# Side-chain changes at the interface of a nanobody and an anti-sigma factor antagonist

Target, an anti-sigma factor antagonist from Nocardiaceae: MPDSSSGPRFEIEVEAFGSTSVVTVIGDIDMTTTESFRSAIESALTASPTALVVDFTEVGFLGTSAMTVLVSAHDRVGEETSILVVANKPATRRPFELAGLTDVLSVHSTRTSAVESAQGSGPGTD

Starting binder, a nanobody of 114 residues: QVQLQESGGGLVQAGGSLRLSCAASGSSISGSYLGWYRQAPGKQREFVAISLPRSTKYAGSVKGRFTISRDNAKNTVYLQMNSLEPEDTAVYYCNVLRDDGAYWGQGTQVTVSA

Predicted starting complex, target first:
């Protein structure tokens, strides 16, 4: 059997900080990686966190399917879990803007802002 | 591929009502995320409403006056607009968000006269 070369690097890390789950994605979310992303989001929500922070800081390309995963998750959890997105680059922020989703999802420029918003604290530590 | 066609726009006096329709073809809208957006002359396109499978969301400026709904059997999404104000004057666009892209209609003009 021919051995397929490994594809582009794609990693997802899930961490819990109290009742907040943080999902960090490294690499691109496209049609070949969307199901891995969907599974990670669904797994993180199984713990019924009060907040889910999805960090796209290390994402180079954010396809529309990633946005449908997040909108679907938002719809399912309603007010029980806040879903917050970290999107700090044009490559990750513009897709939300062009799809018209910045008023639907909570989009932040930094992980610190998202985590602080998730925990209900005011300005964070200096 | 999904093709979208808005209709139902027109001229209406302030305080009046209109119902916009957006007919989809090429694929079923069942399970899709459906939205209405608008663009006034010289302004950026802005969010109006989105219909999710379990919920709906509205822009603050239209909440209580506008209602989004869908009819999956007719493959159509609607926007009922009541208590219209001159500031609601815009081209209204529907969209469908799917895994393979965001699809937009051509728009329908709504003009609200004082």

The site comprises a target helix running through Thr64, Ser65, Thr68, Val71, Ser72, His74, Asp75 and Arg76, a second helical stretch at Glu97 to Ala99, and a loop carrying Gly100, Leu101, Asp103 and Val104. The nanobody's CDR1 lies against the middle of the first helix, CDR2 reaches Asp75 and Val104, and CDR3 sits near Thr64 and Thr68. Framework residues Tyr37 and Phe47 meet the target's loop.

All structures and effects come from computational prediction, and none has been confirmed by experiment. Numbering is sequential along each chain and follows no antibody scheme. Changes are always in the binder, and each mutant is compared with the reference, the best design up to that point.

## Tyr33 to Arg and Gly101 to Leu

With Tyr33 changed to Arg and Gly101 to Leu, the nanobody is predicted to bind much worse. In the reference, the CDR1 tyrosine rests on the target's Thr68, Val71 and Ser72, while the CDR3 glycine only grazes Thr64. The mutant cannot be placed reliably. A flexible, charged arginine may be a poor cover for this uncharged patch, or leucine may restrict CDR3.

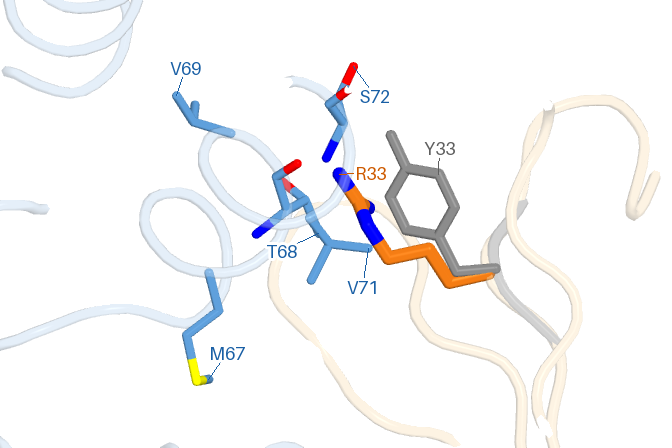
Tyr33 to Arg, overlaid on the reference pose near target Thr68, Val71 and Ser72, with the old side chain gray, the new one orange and target residues blue. Here and below, any dashes link polar atoms that lie close in one sampled model; some don't hold up in repeat predictions, and the text doesn't count them.

## Pro53 to Gln and Ala102 to Lys

Changing Pro53 to Gln and Ala102 to Lys is computed to be strongly unfavorable. The original residues make only marginal contact with the target, Pro53 in CDR2 with Asp75 and Ala102 in CDR3 with Thr64. No dependable pose emerges for the mutant, and such faint contacts do not explain the loss.

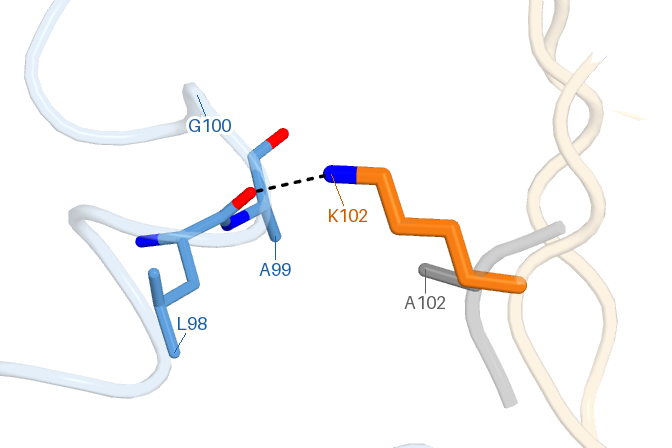
Ala102 to Lys, shown with target Leu98, Ala99 and Gly100.

## Leu97 to Val and Gly101 to Arg

The predicted effect of Leu97 to Val with Gly101 to Arg is sharply negative. Leu97 in CDR3 lies against the target's Thr64, Thr68 and Leu101, which the shorter valine may struggle to reach. Arginine meanwhile puts bulk and charge where there was no side chain. The mutant's position is uncertain, and either change could be responsible.

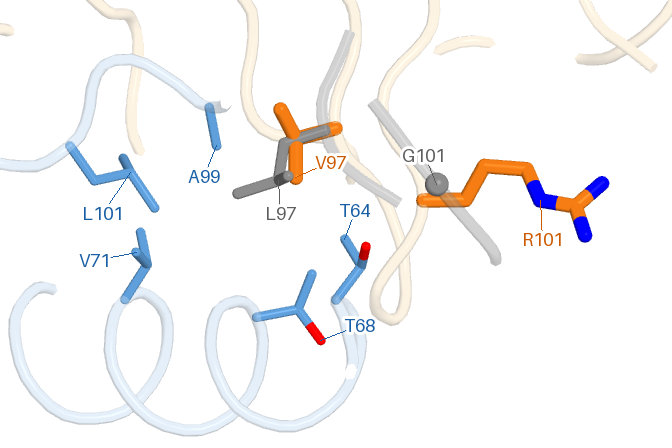
Leu97 to Val and Gly101 to Arg, overlaid on the reference pose near target Thr64, Thr68 and Leu101.

## Leu52 to Met

The Leu52 to Met mutant is predicted to bind better and becomes the reference. Methionine keeps this CDR2 position against the target's Val71 and Asp75 and also reaches His74, probably because its longer, unbranched chain can follow the helix surface.

Elsewhere, the binder's Trp104 gains contact with target Gly100. The improvement survives some losses: binder Tyr37 gives up its hydrogen bond to the Ala99 backbone, Lys57 its packing against Val104, and Leu97 its packing against Thr64.

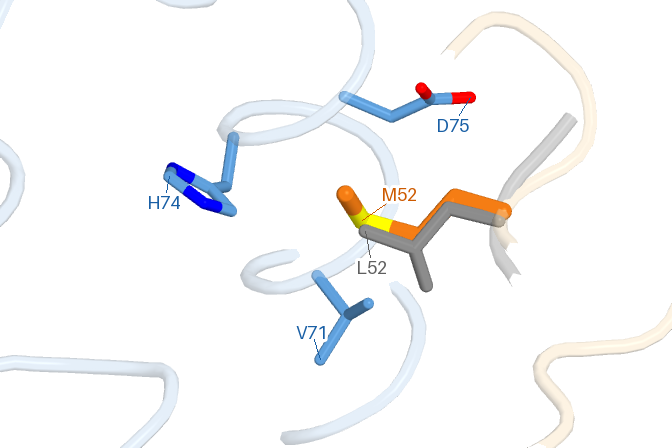
Leu52 to Met, shown with target Val71, His74 and Asp75.

## Tyr33 to Phe and Pro53 to Leu

Predicted affinity is higher with Tyr33 to Phe and Pro53 to Leu, and both changes join Met52 in the reference. Phenylalanine covers the target's Thr68, Val71 and Ser72 as tyrosine did, so the hydroxyl appears dispensable. Leu53 forms a backbone hydrogen bond to target Asp75, which proline had hardly touched. Proline lacks a backbone NH, and supplying one is a plausible source of the gain, although the two changes are not separated.

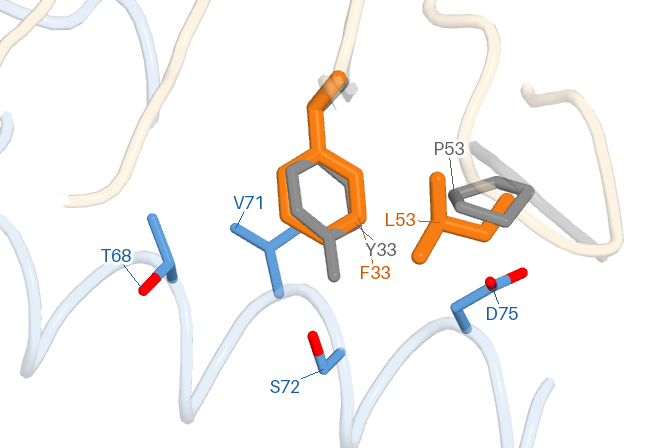
Tyr33 to Phe and Pro53 to Leu, shown with target Thr68, Val71, Ser72 and Asp75.

## Arg54 to Lys and Ser55 to Pro

Arg54 to Lys together with Ser55 to Pro is predicted to be severely damaging. Lys54 keeps the backbone hydrogen bond to target Asp75 but loses arginine's packing against Asp75 and Arg76. Ser55 had bonded to Asp75 through both backbone and side chain, whereas proline makes no lasting contact and, with neither NH nor hydroxyl, is the likelier cause. The binder's Met52 also leaves Val71, and new packing by its Leu53 and Asp99 does not compensate.

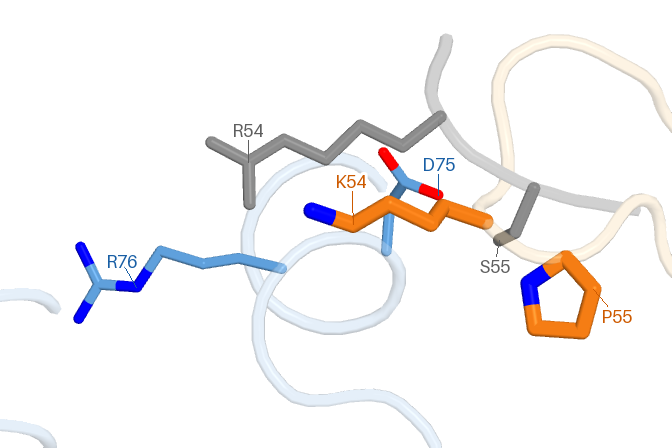
Arg54 to Lys and Ser55 to Pro, shown with target Asp75 and Arg76.

## Phe33 to Tyr and Met52 to Leu

Returning Phe33 to Tyr and Met52 to Leu gives lower predicted affinity. The ring at 33 meets the same target residues as before, but Leu52 touches only Asp75, without methionine's contacts to Val71 and His74. This agrees with the earlier gain from methionine alone, though the hydroxyl may also matter.

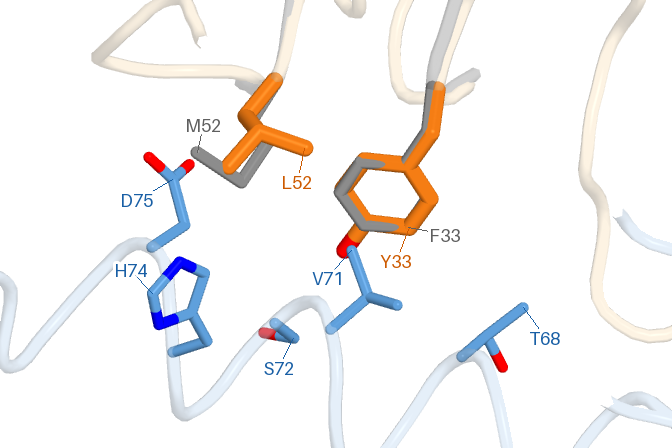
Phe33 to Tyr and Met52 to Leu, shown with target Thr68, Val71, Ser72, His74 and Asp75.

## Leu53 to Ile and Arg98 to Lys

Leu53 to Ile with Arg98 to Lys is predicted to be tolerated without clear gain, so the reference stands. Isoleucine retains the backbone hydrogen bond to target Asp75, which needs no particular side-chain shape. In CDR3, Lys98 only brushes the target's Thr64 and Thr68, as arginine did.

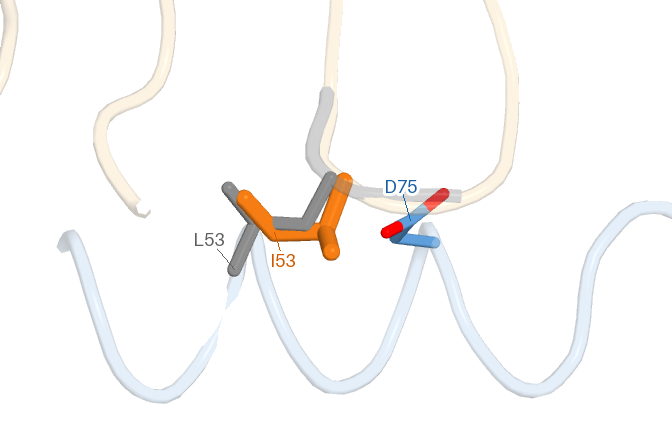
Leu53 to Ile, shown with target Asp75.

## Arg54 to Leu and Ser55 to Ile

The mutant carrying Arg54 to Leu and Ser55 to Ile is predicted to bind far worse. It has no reliable pose, so new contacts cannot be read. Two hydrophobic side chains replace a positive charge and a hydroxyl beside the target's Asp75, which may leave that carboxylate crowded and short of polar partners.

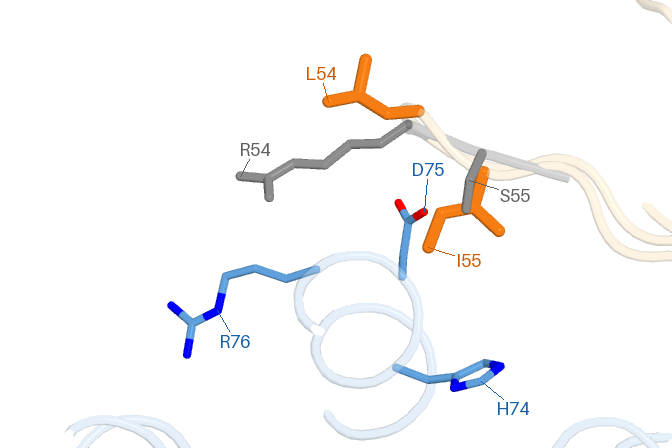
Arg54 to Leu and Ser55 to Ile, overlaid on the reference pose near target His74, Asp75 and Arg76.

## Ile50 to Arg and Gly101 to Leu

Ile50 to Arg combined with Gly101 to Leu is computed to be highly unfavorable. Ile50 in CDR2 makes a hydrophobic contact with target Val104, while arginine merely skims Ala99, Gly100, Leu101 and Val104, a surface that probably suits a charge poorly. The binder's new Leu101 remains marginal to Thr64.

Binder Lys57 also loses its hydrogen bond to the Val104 backbone, Asp99 stops packing against Ser65, and Arg54 comes close to the like charge of target Arg76. Every mutant replacing the binder's Gly101 has fared badly, but always with a second change.

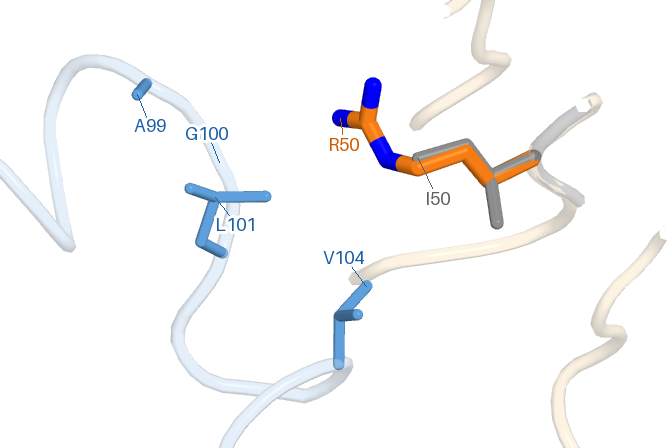
Ile50 to Arg, shown with target Ala99, Gly100, Leu101 and Val104.

## Leu53 to Phe and Arg54 to Lys

Predicted affinity is essentially unchanged by Leu53 to Phe and Arg54 to Lys, and neither is kept. Both backbone hydrogen bonds to target Asp75 persist, and lysine lies against Asp75, though not Arg76. That lysine is acceptable here points to Pro55 as the problem in the earlier pair.

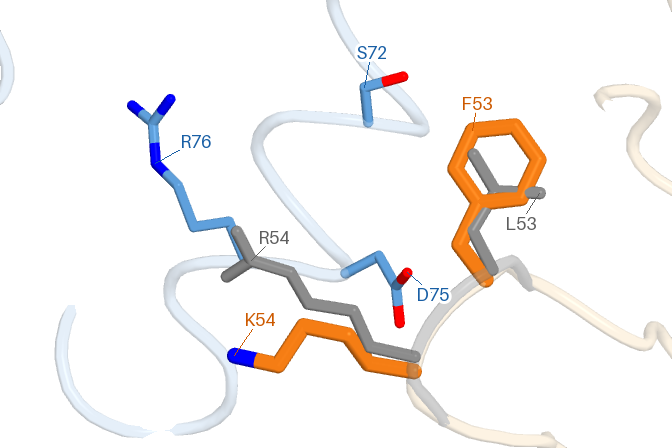
Leu53 to Phe and Arg54 to Lys, shown with target Ser72, Asp75 and Arg76.

## Met52 to His and Asn95 to Trp

For Met52 to His with Asn95 to Trp, the predicted effect is strongly negative. In the reference, Met52 spans the target's Val71, His74 and Asp75, and Asn95 in CDR3 hydrogen bonds to the backbone of Ala99. A rigid, polar histidine may fit the helix badly, and tryptophan may be too large to replace asparagine. The mutant finds no settled pose that would distinguish these explanations.

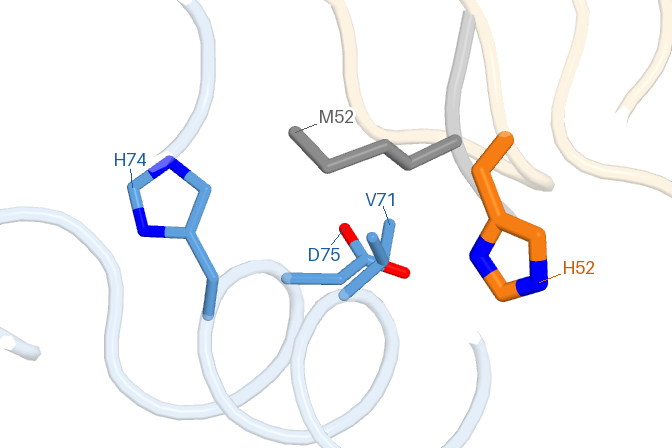
Met52 to His, overlaid on the reference pose near target Val71, His74 and Asp75.

## Lys57 to Arg and Asp99 to Val

Changing Lys57 to Arg and Asp99 to Val is computed to be roughly neutral, and the reference stays. Arginine keeps the CDR2 hydrogen bond to the target's Val104 backbone, adds bonds to His74 and the Asp103 backbone, and packs against His74 and Val104. In CDR3, valine trades aspartate's hydrogen bond to target Thr68 for packing there and a bond between its backbone and that of Ser65. The extra contacts bring no net benefit, perhaps because the two changes offset each other.

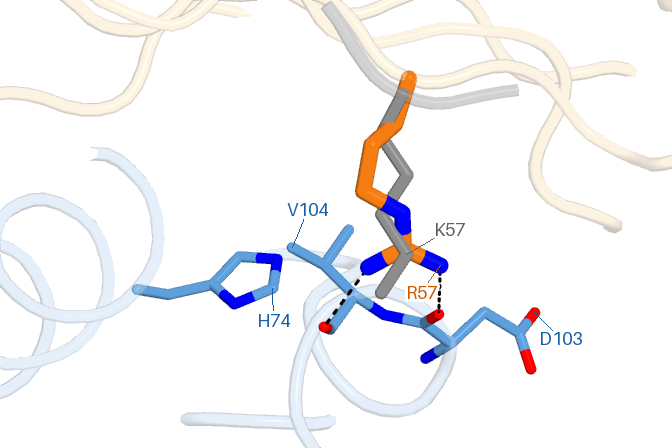
Lys57 to Arg, shown with target His74, Asp103 and Val104.

## Phe33 to Trp

Phe33 to Trp alone is predicted to be very damaging. Tryptophan meets the same target residues, Thr68, Val71 and Ser72, so the contacts do not account for the result. Since tyrosine and phenylalanine both fit, the larger double ring may exceed the room available against the helix.

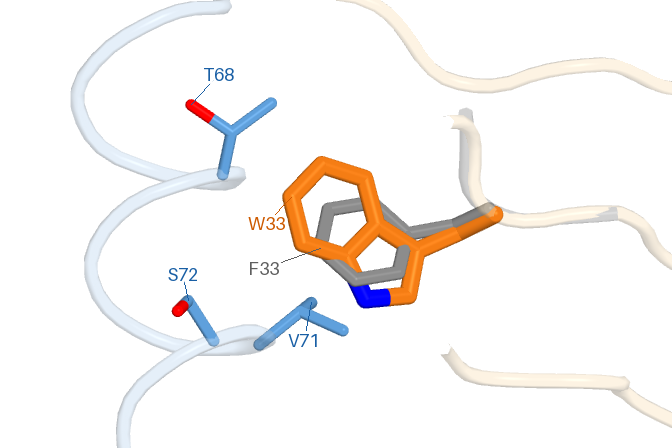
Phe33 to Trp, shown with target Thr68, Val71 and Ser72.

## Arg54 to His and Leu97 to Ile

With Arg54 to His and Leu97 to Ile, the nanobody is predicted to bind about as well as the reference, which is retained. Histidine preserves the backbone bond and packing at target Asp75 but leaves Arg76. Isoleucine loses Thr68 while keeping target Leu101, and binder Lys57 gains a hydrogen bond to the Asp103 backbone. Position 54 thus seems not to need a full positive charge.

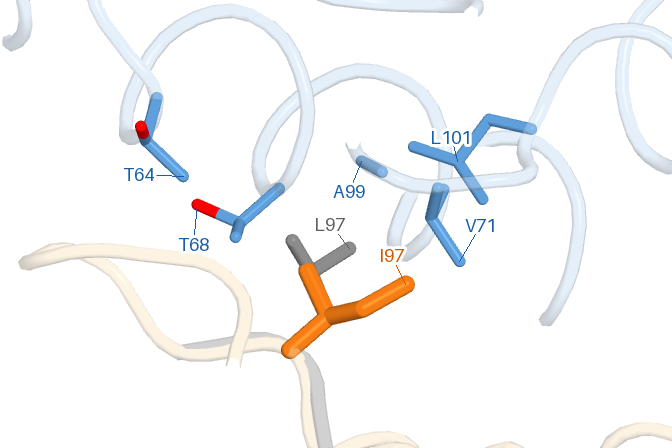
Leu97 to Ile, shown with target Thr64, Thr68, Val71, Ala99 and Leu101.

## Ser55 to Tyr

Predicted affinity is much lower for Ser55 to Tyr. Serine's two hydrogen bonds to target Asp75 give way to a complex with no trustworthy pose. Tyrosine also has a hydroxyl, but holds it far from the backbone on a bulky ring. Together with the proline and isoleucine mutants, this single change suggests that the position needs a small hydrogen-bond donor.

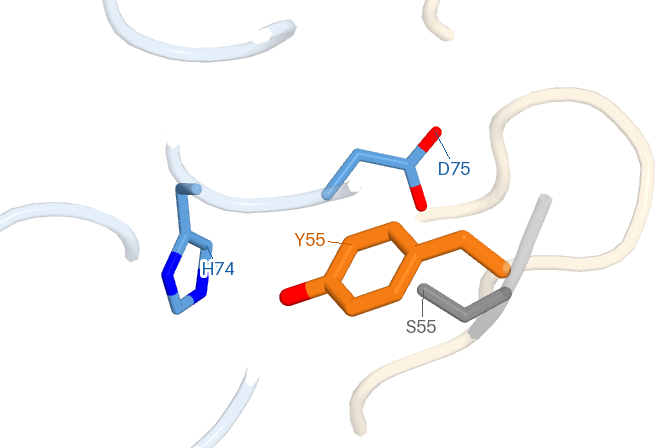
Ser55 to Tyr, overlaid on the reference pose near target His74 and Asp75.

## Asn95 to Leu and Leu97 to Ser

Asn95 to Leu paired with Leu97 to Ser is computed to be very unfavorable. The mutant cannot be positioned with confidence. Leucine lacks the amide with which Asn95 can bond to the target's Ala99 backbone, and serine is probably too small and polar to cover target Thr68 and Leu101. Either loss could explain the result.

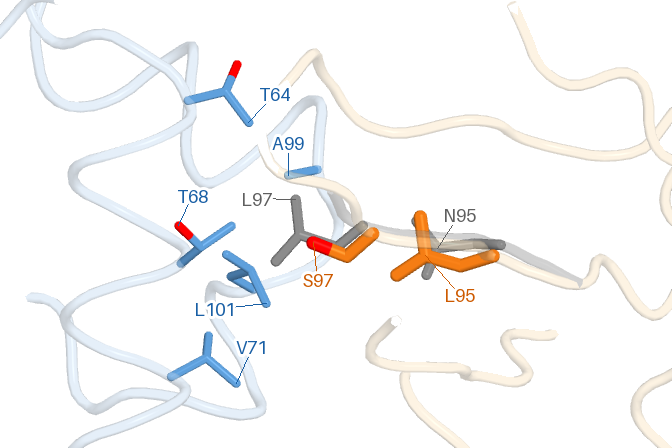
Asn95 to Leu and Leu97 to Ser, overlaid on the reference pose near target Thr68, Ala99 and Leu101.

## Asp99 to Gln

Asp99 to Gln is predicted to be tolerated, with no real advantage, and is not adopted. Like valine, glutamine packs against the target's Ser65 and Thr68 and forms a backbone bond with Ser65, while giving up the hydrogen bond to Thr68. The negative charge appears unnecessary.

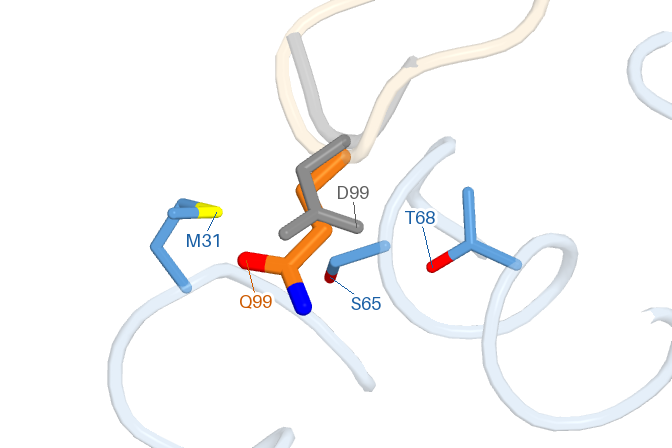
Asp99 to Gln, shown with target Met31, Ser65 and Thr68.

## The final design and what the target favors

The best design carries Tyr33 to Phe, Leu52 to Met and Pro53 to Leu. Its interface is modelled with confidence, and it is predicted to bind far better than the starting nanobody.

Final sequence: QVQLQESGGGLVQAGGSLRLSCAASGSSISGSFLGWYRQAPGKQREFVAISMLRSTKYAGSVKGRFTISRDNAKNTVYLQMNSLEPEDTAVYYCNVLRDDGAYWGQGTQVTVSA

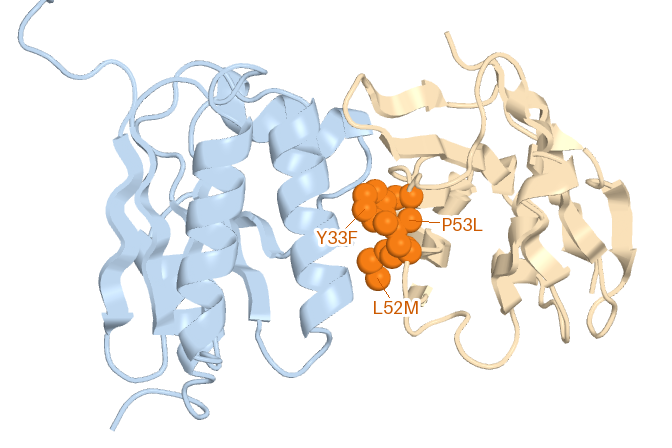
The final complex, with the target pale blue, the binder pale orange and the side chains that differ from the start as orange spheres.

The predictions favor a CDR2 that surrounds the target's Asp75 with hydrogen bonds from the backbone of positions 53 to 55 and the hydroxyl of Ser55. Position 53 accepts Leu, Ile or Phe, and position 54 accepts Arg, Lys or His, while serine is the only residue that fares well at 55. Along the same helix, they favor a single aromatic ring at 33 over Thr68, Val71 and Ser72, and a flexible methionine at 52 reaching Val71 and His74.

Toward the target's loop, the better-scoring designs keep hydrophobic Ile50 against Val104 and Leu or Ile at 97 against Leu101, with Asn95 and a basic residue at 57 bonding to the target backbone. The evidence for these comes from paired changes. Framework Tyr37, Phe47 and Trp104 also contact this region but are untested, while binder position 99 is permissive.

The predictions argue most directly against tryptophan at 33 and bulk at 55. With less certainty, they disfavor proline at 53 or 55, arginine at 33 or 50, histidine at 52, a shortened side chain at 97, lysine at 102, and replacement of the binder's Asn95 or Gly101.